# Side-chain swaps in an antibody Fv against an HMA domain

A tyrosine stood out in the site studied here, on a strand beside a lysine-rich helix of an HMA domain-containing protein from Pentapetalae. The binder was an antibody Fv. All structures and binding outcomes were computed, and none was measured.

Target sequence: MANVVELKVGLHCDECIKKILRAIKKIEDIETYDIDKQLSKVTVTGNVTTEEVIKVIHKVGKQASNWGQQEPSADNCYSYSV

Starting Fv: VH: EVQLVESGGGLVQPGGSLRLSCAASGFTIRTSEMSWVRQAPGKGLEWVANIMPFTDVTYYLDSLKGRFTISRDNAKNSLYLQMNSLRAEDTAVYYCARLPFPNKNEPVPWGQGTLVTVSS VL: DIQMTQSPSSLSASVGDRVTITCRASQGVDDDLAWYQQKPGKAPKLLLYAADRLGSGVPSRFSGSGSGTDFTLTISSLQPEDFATYYCQQTYSTQETFGQGTKVEIK

Co-folded model of the target and the binder:
Amino acid sequence: MANVVELKVGLHCDECIKKILRAIKKIEDIETYDIDKQLSKVTVTGNVTTEEVIKVIHKVGKQASNWGQQEPSADNCYSYSV
Amino acid sequence: EVQLVESGGGLVQPGGSLRLSCAASGFTIRTSEMSWVRQAPGKGLEWVANIMPFTDVTYYLDSLKGRFTISRDNAKNSLYLQMNSLRAEDTAVYYCARLPFPNKNEPVPWGQGTLVTVSS
Amino acid sequence: DIQMTQSPSSLSASVGDRVTITCRASQGVDDDLAWYQQKPGKAPKLLLYAADRLGSGVPSRFSGSGSGTDFTLTISSLQPEDFATYYCQQTYSTQETFGQGTKVEIK
């Protein structure tokens, strides 16, 4: 069953896109993906869960949260998580 | 059929400019990580530049930065390499290539290459 | 830059031999390593990506292993069509460097 996972991820550093691609390439059941740099949005479609995608993004040193969440974060940087 | 076809190579004088083109068919270039790789006569492969999928984020071999520009035209499904201030050491066959898409059994084509000769 | 060093630079082997080619990175590259085969006068062909995953249409006699800095391409039973030069490439860094190549000759 294909799910659509939409995440907010910081995409404005020199290596950000490269790191995200390295993470996405490790997802076994991915069907498609999309990257929107201006919106800081990563979309992954496939037999995947949000938790699984966030885990692989964390492994490349990036933080990710569900797209559309506007909750305050405890992080001191301007990247959102949660 | 999935295919890449390069064009635009030729003979150019040192200091000159040349624009290489790479036409893609059978897949969408916008959604693919695309690369230029070159090979000087009798030498090994040398990575030149990448362009990331979905974005205009690009990376270059450090020694070529500022002289070479990779770009993509999504409407024409084509990749380009603008080469300026050419030198004799830029003489090579230039290949465009699609990088592997994760966990898909998709074709990963390279073009047949286009020769650039920089000589007086 | 991450330097990729292949060994050996060339080798000769007989049909049916097990052939092993190594690639060493000067810094860790995780499993972000690809192997290519190039025959004379032809464009390179992807053999493996992510260190050990076979490319589309690649025979199962090709296999890869390793992570970090030390990687191996193995041809379990060399065939006449495997005469070629083999390259590794790290794709971890924004400087995506190739090894210098390994030429395989069939006796």
């Amino acid at each position: 069953m294909a799910n659509v996972v939409e995440l907010k991820v910081g995409l404005h550093c020199d290596e950000c896109i490269k790191k995200i691609l390295r993470a996405i390439k490790k997802i076994e059941d991915i069907e498609t993906y999309d990257i929107d740099k201006q919106l800081s949005k990563v979309t992954v479609t496939g037999n995947v869960t949000t938790e699984e995608v966030i885990k692989v993004i964390h492994k490349v040193g990036k933080q990710a949260s569900n797209w559309g969440q506007q909750e305050p974060s405890a992080d001191n940087c301007y990247s959102y998580s949660v | 059929e999935v295919q890449l076809v390069e064009s635009g190579g030729g003979l150019v004088q040192p200091g000159g400019s040349l624009r290489l083109s790479c036409a893609a068919s059978g897949f969408t270039i916008r959604t693919s990580e695309m690369s230029w790789v070159r090979q000087a006569p009798g030498k090994g492969l040398e990575w030149v530049a990448n362009i990331m999928p979905f974005t205009d984020v690009t990376y270059y071999l450090d020694s070529l930065k500022g002289r070479f520009t990779i770009s993509r035209d999504n409407a024409k499904n084509s990749l380009y390499l603008q080469m300026n201030s050419l030198r004799a050491e830029d003489t090579a066959v230039y290949y465009c290539a699609r990088l592997p898409f994760p966990n898909k059994n998709e074709p990963v084509p390279w073009g047949q290459g286009t020769l650039v000769t920089v000589s007086s | 830059d991450i330097q990729m060093t292949q060994s050996p630079s060339s080798l000769s082997a007989s049909v049916g031999d097990r052939v092993t080619i190594t690639c060493r990175a000067s810094q860790g590259v995780d499993d972000d390593l690809a192997w290519y085969q190039q025959k004379p006068g032809k464009a390179p062909k992807l053999l493996l990506y992510a260190a050990d995953r076979l490319g589309s249409g690649v025979p199962s006699r090709f296999s890869g292993s390793g992570s970090g800095t030390d990687f191996t391409l193995t041809i379990s039973s060399l065939q006449p069509e495997d005469f070629a030069t083999y390259y590794c490439q790290q794709t971890y860094s924004t400087q995506e460097t190739f090894g210098q190549g390994t030429k395989v000759e069939i006796k």

Numbering is sequential along each chain. Residues marked heavy or light belong to the binder, as do all swaps.

## Heavy p.Met52Tyr + light p.Thr91Ser

Heavy Met52, in CDR-H2, packed against target Ile17 and Leu21, while the backbone of light Thr91, in CDR-L3, hydrogen-bonded to target Lys18. The predicted result was an improvement, and this variant became the current lead. Ser91 kept the backbone bond. Tyr52 retained target Leu21 and hydrogen-bonded to Lys18, suggesting that a hydroxyl-tipped ring suited this partly greasy, partly charged helix.

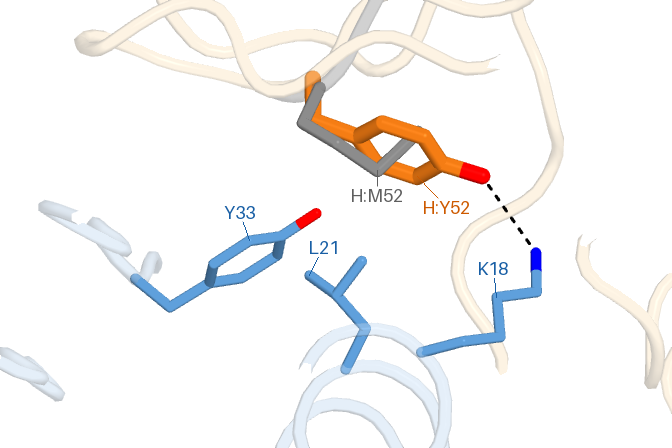
Heavy p.Met52Tyr near target Lys18, Leu21 and Tyr33, with the old binder laid onto the new pose (old side chain gray, new orange, target blue). In every panel, a dashed line is a polar contact in that particular model; the text counts only contacts that most of the models share.

## Heavy p.Thr55Gly + p.Phe101Leu

Heavy Thr55 hydrogen-bonded to target Asp34 and the Ile35 backbone, and Phe101, in CDR-H3, lay against target Lys25, Ile30 and Tyr33. Of the current lead and this variant, the better predicted binder was the variant, which replaced it. Gly55 only grazed target Asp34, while Leu101 kept all three partners. Heavy Tyr52 traded its hydrogen bond for packing on target Ile17 and Ile35. Smaller residues may have let the loops settle closer.

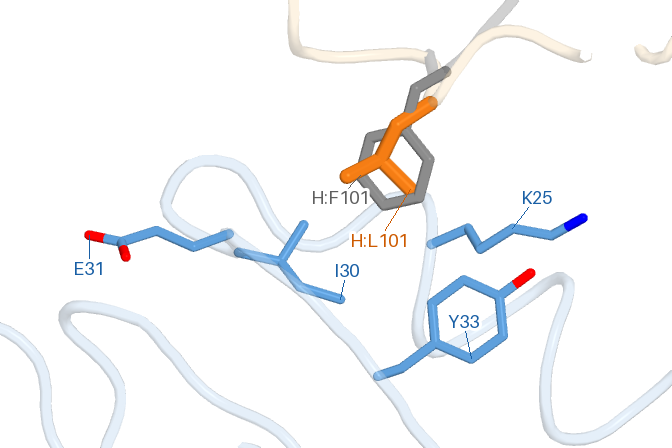
Heavy p.Phe101Leu with target Lys25, Ile30, Glu31 and Tyr33.

## Heavy p.Phe54Val + p.Pro102Gln

Heavy Phe54 covered target Thr32, Tyr33 and Asp34, and Pro102 rested on target Lys25. These swaps were expected to lower affinity sharply. Val54 reached only target Asp34, and Gln102 moved to Lys26. Losing proline's rigidity may have unsettled CDR-H3, although neither swap was tested alone.

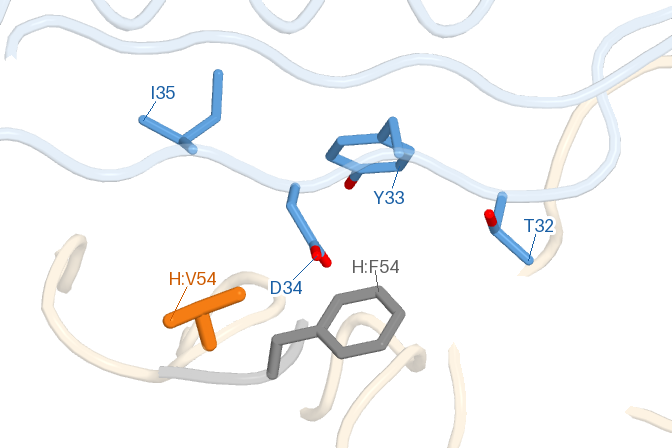
Heavy p.Phe54Val with target Thr32, Tyr33, Asp34 and Ile35.

## Heavy p.Tyr52Phe + p.Tyr59Trp

Heavy Tyr52 packed against target Ile17, Leu21 and Ile35, and Tyr59 hydrogen-bonded to target Lys18. Judged against the current lead, the pair conferred much weaker modelled binding. Phe52 exchanged target Ile17 for Tyr33, while Trp59 bonded to Asp14 and lay along Ile17 and Lys18. The bulkier indole may have displaced CDR-H2, since heavy Phe54 lost target Thr32 and Tyr33.

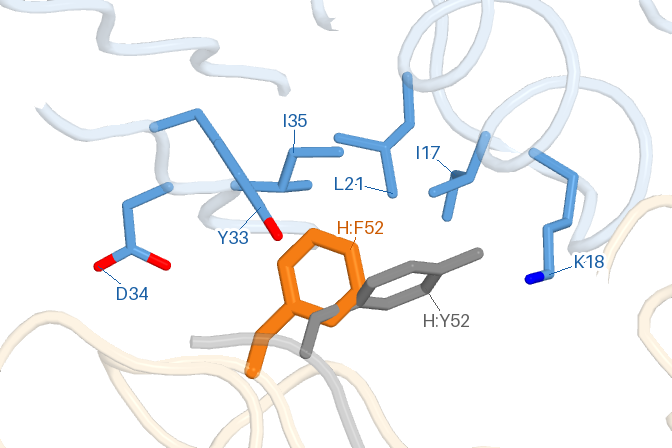
Heavy p.Tyr52Phe with target Ile17, Lys18, Leu21, Tyr33, Asp34 and Ile35.

## Heavy p.Val57Leu + p.Lys104Val

Heavy Val57 contacted target Ile35 and Lys37, whereas Lys104 only brushed target Ile30 and Glu31. Incorporating both swaps reduced predicted affinity. Leu57 packed on target Ile17 and Ile35, which heavy Tyr52 relinquished, so the longer side chain possibly crowded its neighbour. Val104, marginal at target Ile30, also removed a positive charge near Glu31.

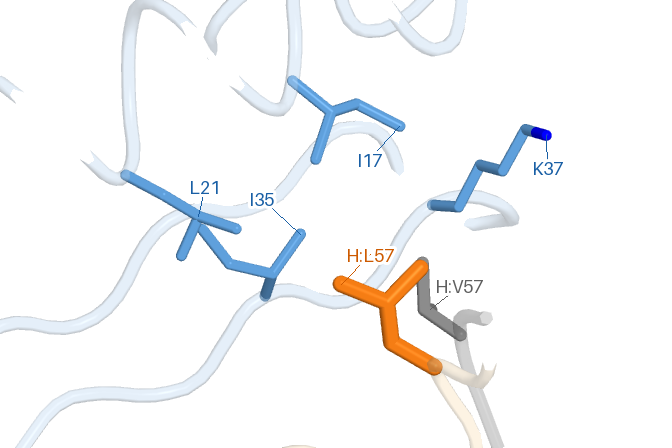
Heavy p.Val57Leu with target Ile17, Leu21, Ile35 and Lys37.

## Heavy p.Phe54Leu + p.Leu101Glu

Heavy Phe54 spanned target Thr32 to Asp34, and Leu101 sat against target Lys25, Ile30 and Tyr33. The computed outcome was a large setback. Leu54 touched only target Asp34. Glu101 hydrogen-bonded to target Tyr33 but lost Lys25 and Ile30, suggesting that a carboxylate was a poor substitute for hydrocarbon there.

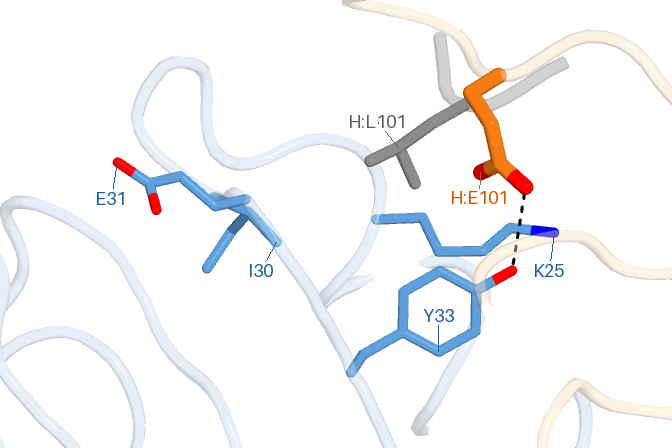
Heavy p.Leu101Glu with target Lys25, Ile30, Glu31 and Tyr33.

## Heavy p.Phe54Pro + p.Leu99Gln + p.Asn103Gln

Heavy Phe54 lay along target Thr32 to Asp34, Leu99 had no stable contact, and Asn103 bonded to the backbone of target Lys26 and Ile27. Between this variant and the current lead, the predictions preferred the variant, and all three swaps were carried forward. Pro54 touched only target Asp34, Gln99 stayed clear, and Gln103 kept the Lys26 bond while packing on Lys26 and Ile30. Heavy Arg30 formed a salt bridge with target Asp34, and heavy Tyr52 regained its bond to target Lys18. Proline may have fixed CDR-H2 in a favourable shape, but its contribution was not isolated.

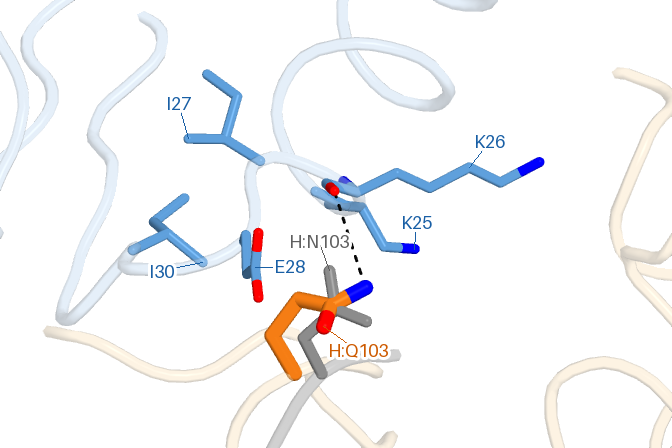
Heavy p.Asn103Gln with target Lys25, Lys26, Ile27, Glu28 and Ile30.

## Heavy p.Glu33Tyr + p.Leu101Val

Heavy Glu33, in CDR-H1, formed a salt bridge with target Lys25, and Leu101 packed on target Lys25, Ile30 and Tyr33. The swaps were expected to cost much affinity. The new tyrosine contacted target Lys25 and Tyr33 but offered no countercharge, and Val101 scarcely reached Lys25. The lysine thus lost both its acidic partner and its hydrophobic cover, a plausible cause.

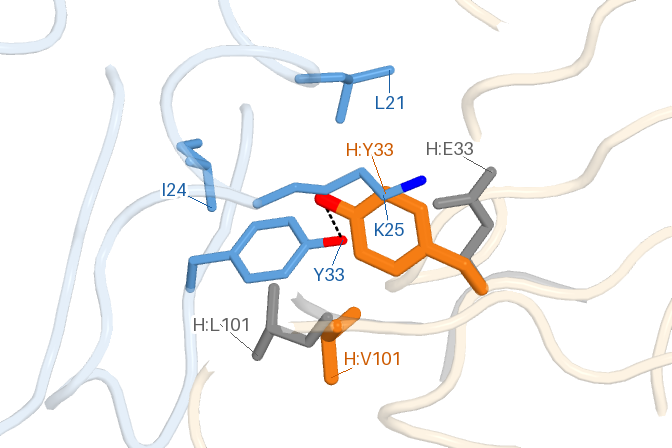
Heavy p.Glu33Tyr + p.Leu101Val with target Leu21, Ile24, Lys25 and Tyr33, the old binder laid onto the new pose.

## Heavy p.Arg30Ser + p.Tyr52Phe

Heavy Arg30 paired with target Asp34, while Tyr52 bonded to target Lys18 and packed on Leu21 and Tyr33. Relative to the current lead, the pair diminished predicted binding. Ser30 made no lasting contact, and Phe52 preserved the packing without the hydrogen bond. Either missing polar link could have been responsible.

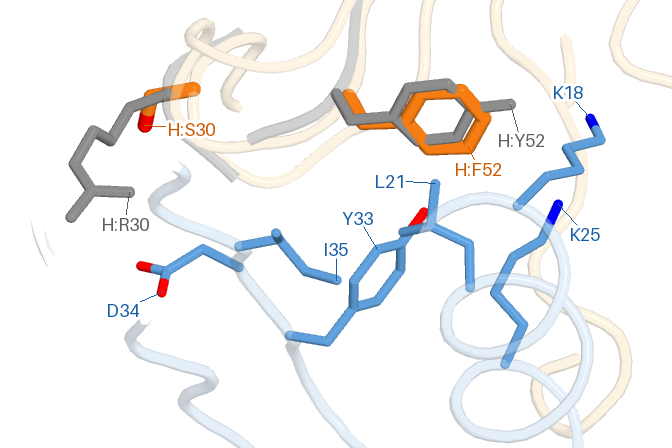
Heavy p.Arg30Ser + p.Tyr52Phe with target Lys18, Leu21, Lys25, Tyr33, Asp34 and Ile35.

## Heavy p.Pro53Trp + light p.Asp31Trp

Heavy Pro53 packed on target Tyr33 and shared a backbone hydrogen bond with Ile35, and light Asp31, in CDR-L1, paired with target Lys26. Introducing both tryptophans greatly reduced computed affinity. Each still touched its predecessor's packing or charge partner, but the backbone bond and salt bridge disappeared. Added bulk apparently did not compensate.

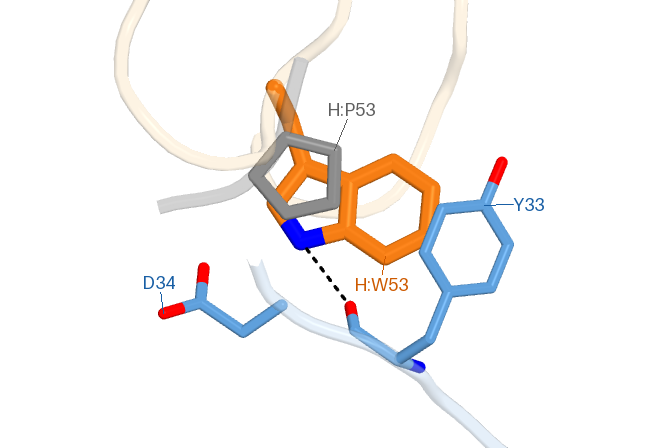
Heavy p.Pro53Trp with target Tyr33 and Asp34.

## Heavy p.Asp56Gly + p.Gln103Gly

Heavy Asp56 bonded to the backbone of target Lys37 and Gln38 but sat near the like-charged Asp36. Heavy Gln103 contacted target Lys26 and Ile30. The prediction amounted to a neutral change, and the current lead was kept. Gly56 lost contact, while Gly103 made a backbone bond with target Lys25. Relief of charge repulsion may have offset the losses, or these side chains contributed little.

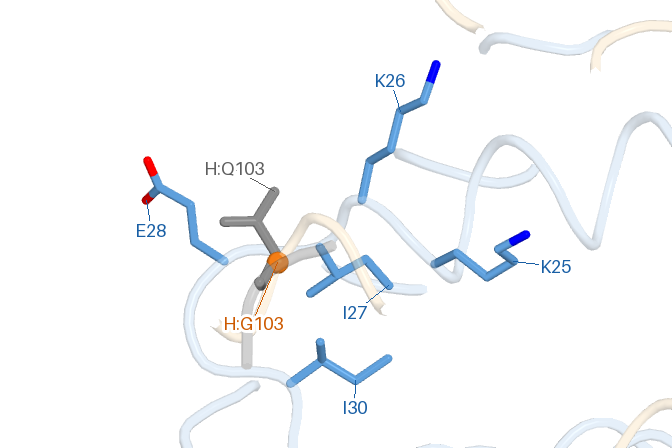
Heavy p.Gln103Gly with target Lys25, Lys26, Ile27, Glu28 and Ile30.

## Heavy p.Pro54Phe + p.Val57Thr

Heavy Pro54 rested on target Asp34, and Val57 on target Ile17 and Ile35. Of the two designs, the current lead was by far the better predicted binder. Phe54 contacted target Asp34 and Thr43, and Thr57 bonded to the backbone of target Ile35 and Lys37 in place of hydrophobic packing. CDR-H2 seemed to have shifted, as heavy Arg30 and Tyr52 lost their polar links.

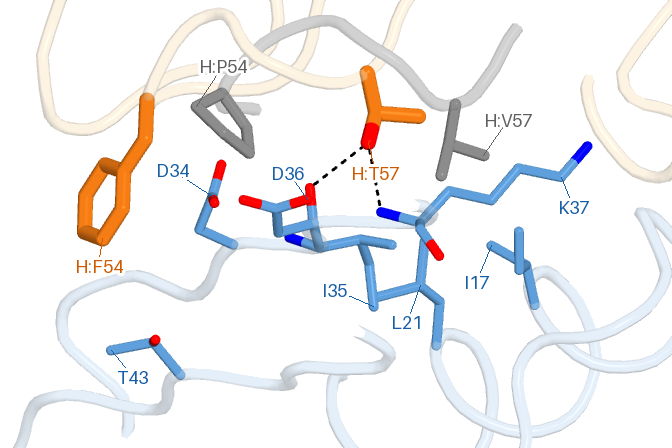
Heavy p.Pro54Phe + p.Val57Thr with target Ile17, Leu21, Asp34, Ile35, Asp36, Lys37 and Thr43.

## Heavy p.Pro54Glu + light p.Ser93Ala

Heavy Pro54 abutted target Asp34, and light Ser93 only skimmed target Lys18. The pair was expected to lower affinity. Both replacements kept those contacts, but the heavy Arg30 salt bridge and Pro53 backbone bond were lost. An acid beside target Asp34, in place of a rigid proline, probably disturbed the loop.

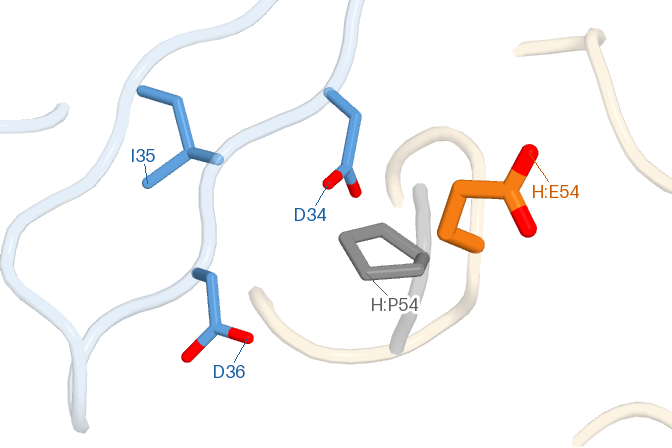
Heavy p.Pro54Glu with target Asp34, Ile35 and Asp36.

## Heavy p.Arg30Glu + p.Tyr52Gly

Heavy Arg30 bridged to target Asp34, and Tyr52 engaged target Lys18, Leu21 and Tyr33. Compared with the current lead, the variant showed far weaker modelled binding. Neither replacement held a contact. The drop exceeded that of p.Arg30Ser + p.Tyr52Phe, consistent with a need for packing at heavy 52, a penalty for charge reversal near target Asp34, or both.

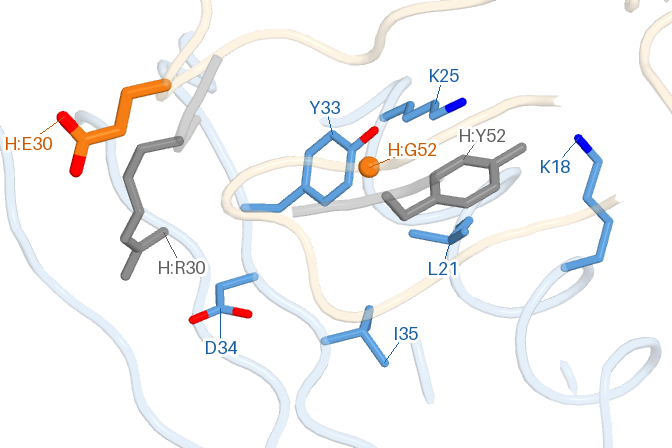
Heavy p.Arg30Glu + p.Tyr52Gly with target Lys18, Leu21, Lys25, Tyr33, Asp34 and Ile35.

## Heavy p.Pro100Glu + p.Leu101Arg

Heavy Pro100 lay just within reach of target Lys25, and Leu101 nestled among target Lys25, Ile30 and Tyr33. Incorporating these charges reduced predicted affinity. Glu100 remained marginal, and Arg101 abandoned the packing for a bond to the target Glu31 backbone, again suggesting a site suited to hydrocarbon.

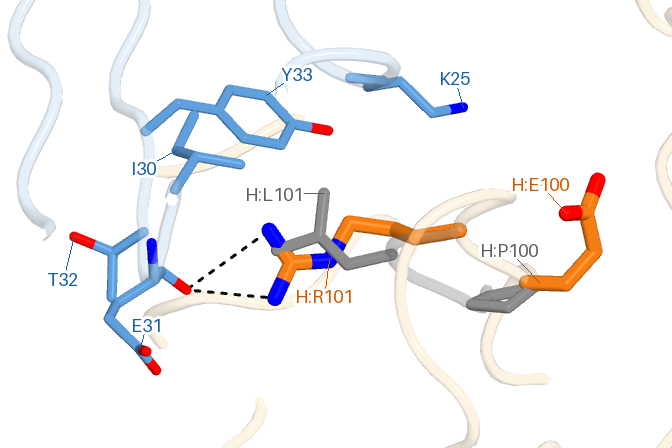
Heavy p.Pro100Glu + p.Leu101Arg with target Lys25, Ile30, Glu31, Thr32 and Tyr33.

## The resulting design and the target's preferences

The best design combined heavy p.Met52Tyr + p.Phe54Pro + p.Thr55Gly + p.Leu99Gln + p.Phe101Leu + p.Asn103Gln with light p.Thr91Ser. It was predicted to bind far better than the starting Fv, with a confidently modelled interface.

Final Fv: VH: EVQLVESGGGLVQPGGSLRLSCAASGFTIRTSEMSWVRQAPGKGLEWVANIYPPGDVTYYLDSLKGRFTISRDNAKNSLYLQMNSLRAEDTAVYYCARQPLPQKNEPVPWGQGTLVTVSS VL: DIQMTQSPSSLSASVGDRVTITCRASQGVDDDLAWYQQKPGKAPKLLLYAADRLGSGVPSRFSGSGSGTDFTLTISSLQPEDFATYYCQQSYSTQETFGQGTKVEIK

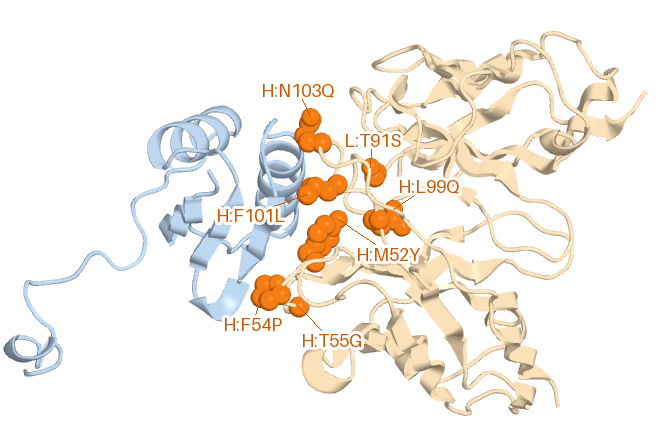
The final complex, target pale blue and binder pale orange, with side chains that differ from the start as orange spheres.

Because swaps were always combined, preferences at single positions remained inferences. The predictions favoured hydrophobic cover around target Tyr33: tyrosine at heavy 52, which also reached target Leu21 and Lys18, and leucine at heavy 101, against target Lys25 and Ile30. They also favoured a compact CDR-H2, with prolines at 53 and 54, glycine at 55 and valine at 57.

Complementary charges surrounded this core. Heavy Glu33 met target Lys25, light Asp31 and Asp32 met target Lys26, light Glu96 met target Lys18, and heavy Arg30 met target Asp34. Heavy 56 and 103 tolerated glycine together. The predictions disfavoured charged or short side chains at heavy 101, loss of the tyrosine at heavy 52, an acid beside target Asp34, and bulky aromatics in place of salt-bridge partners.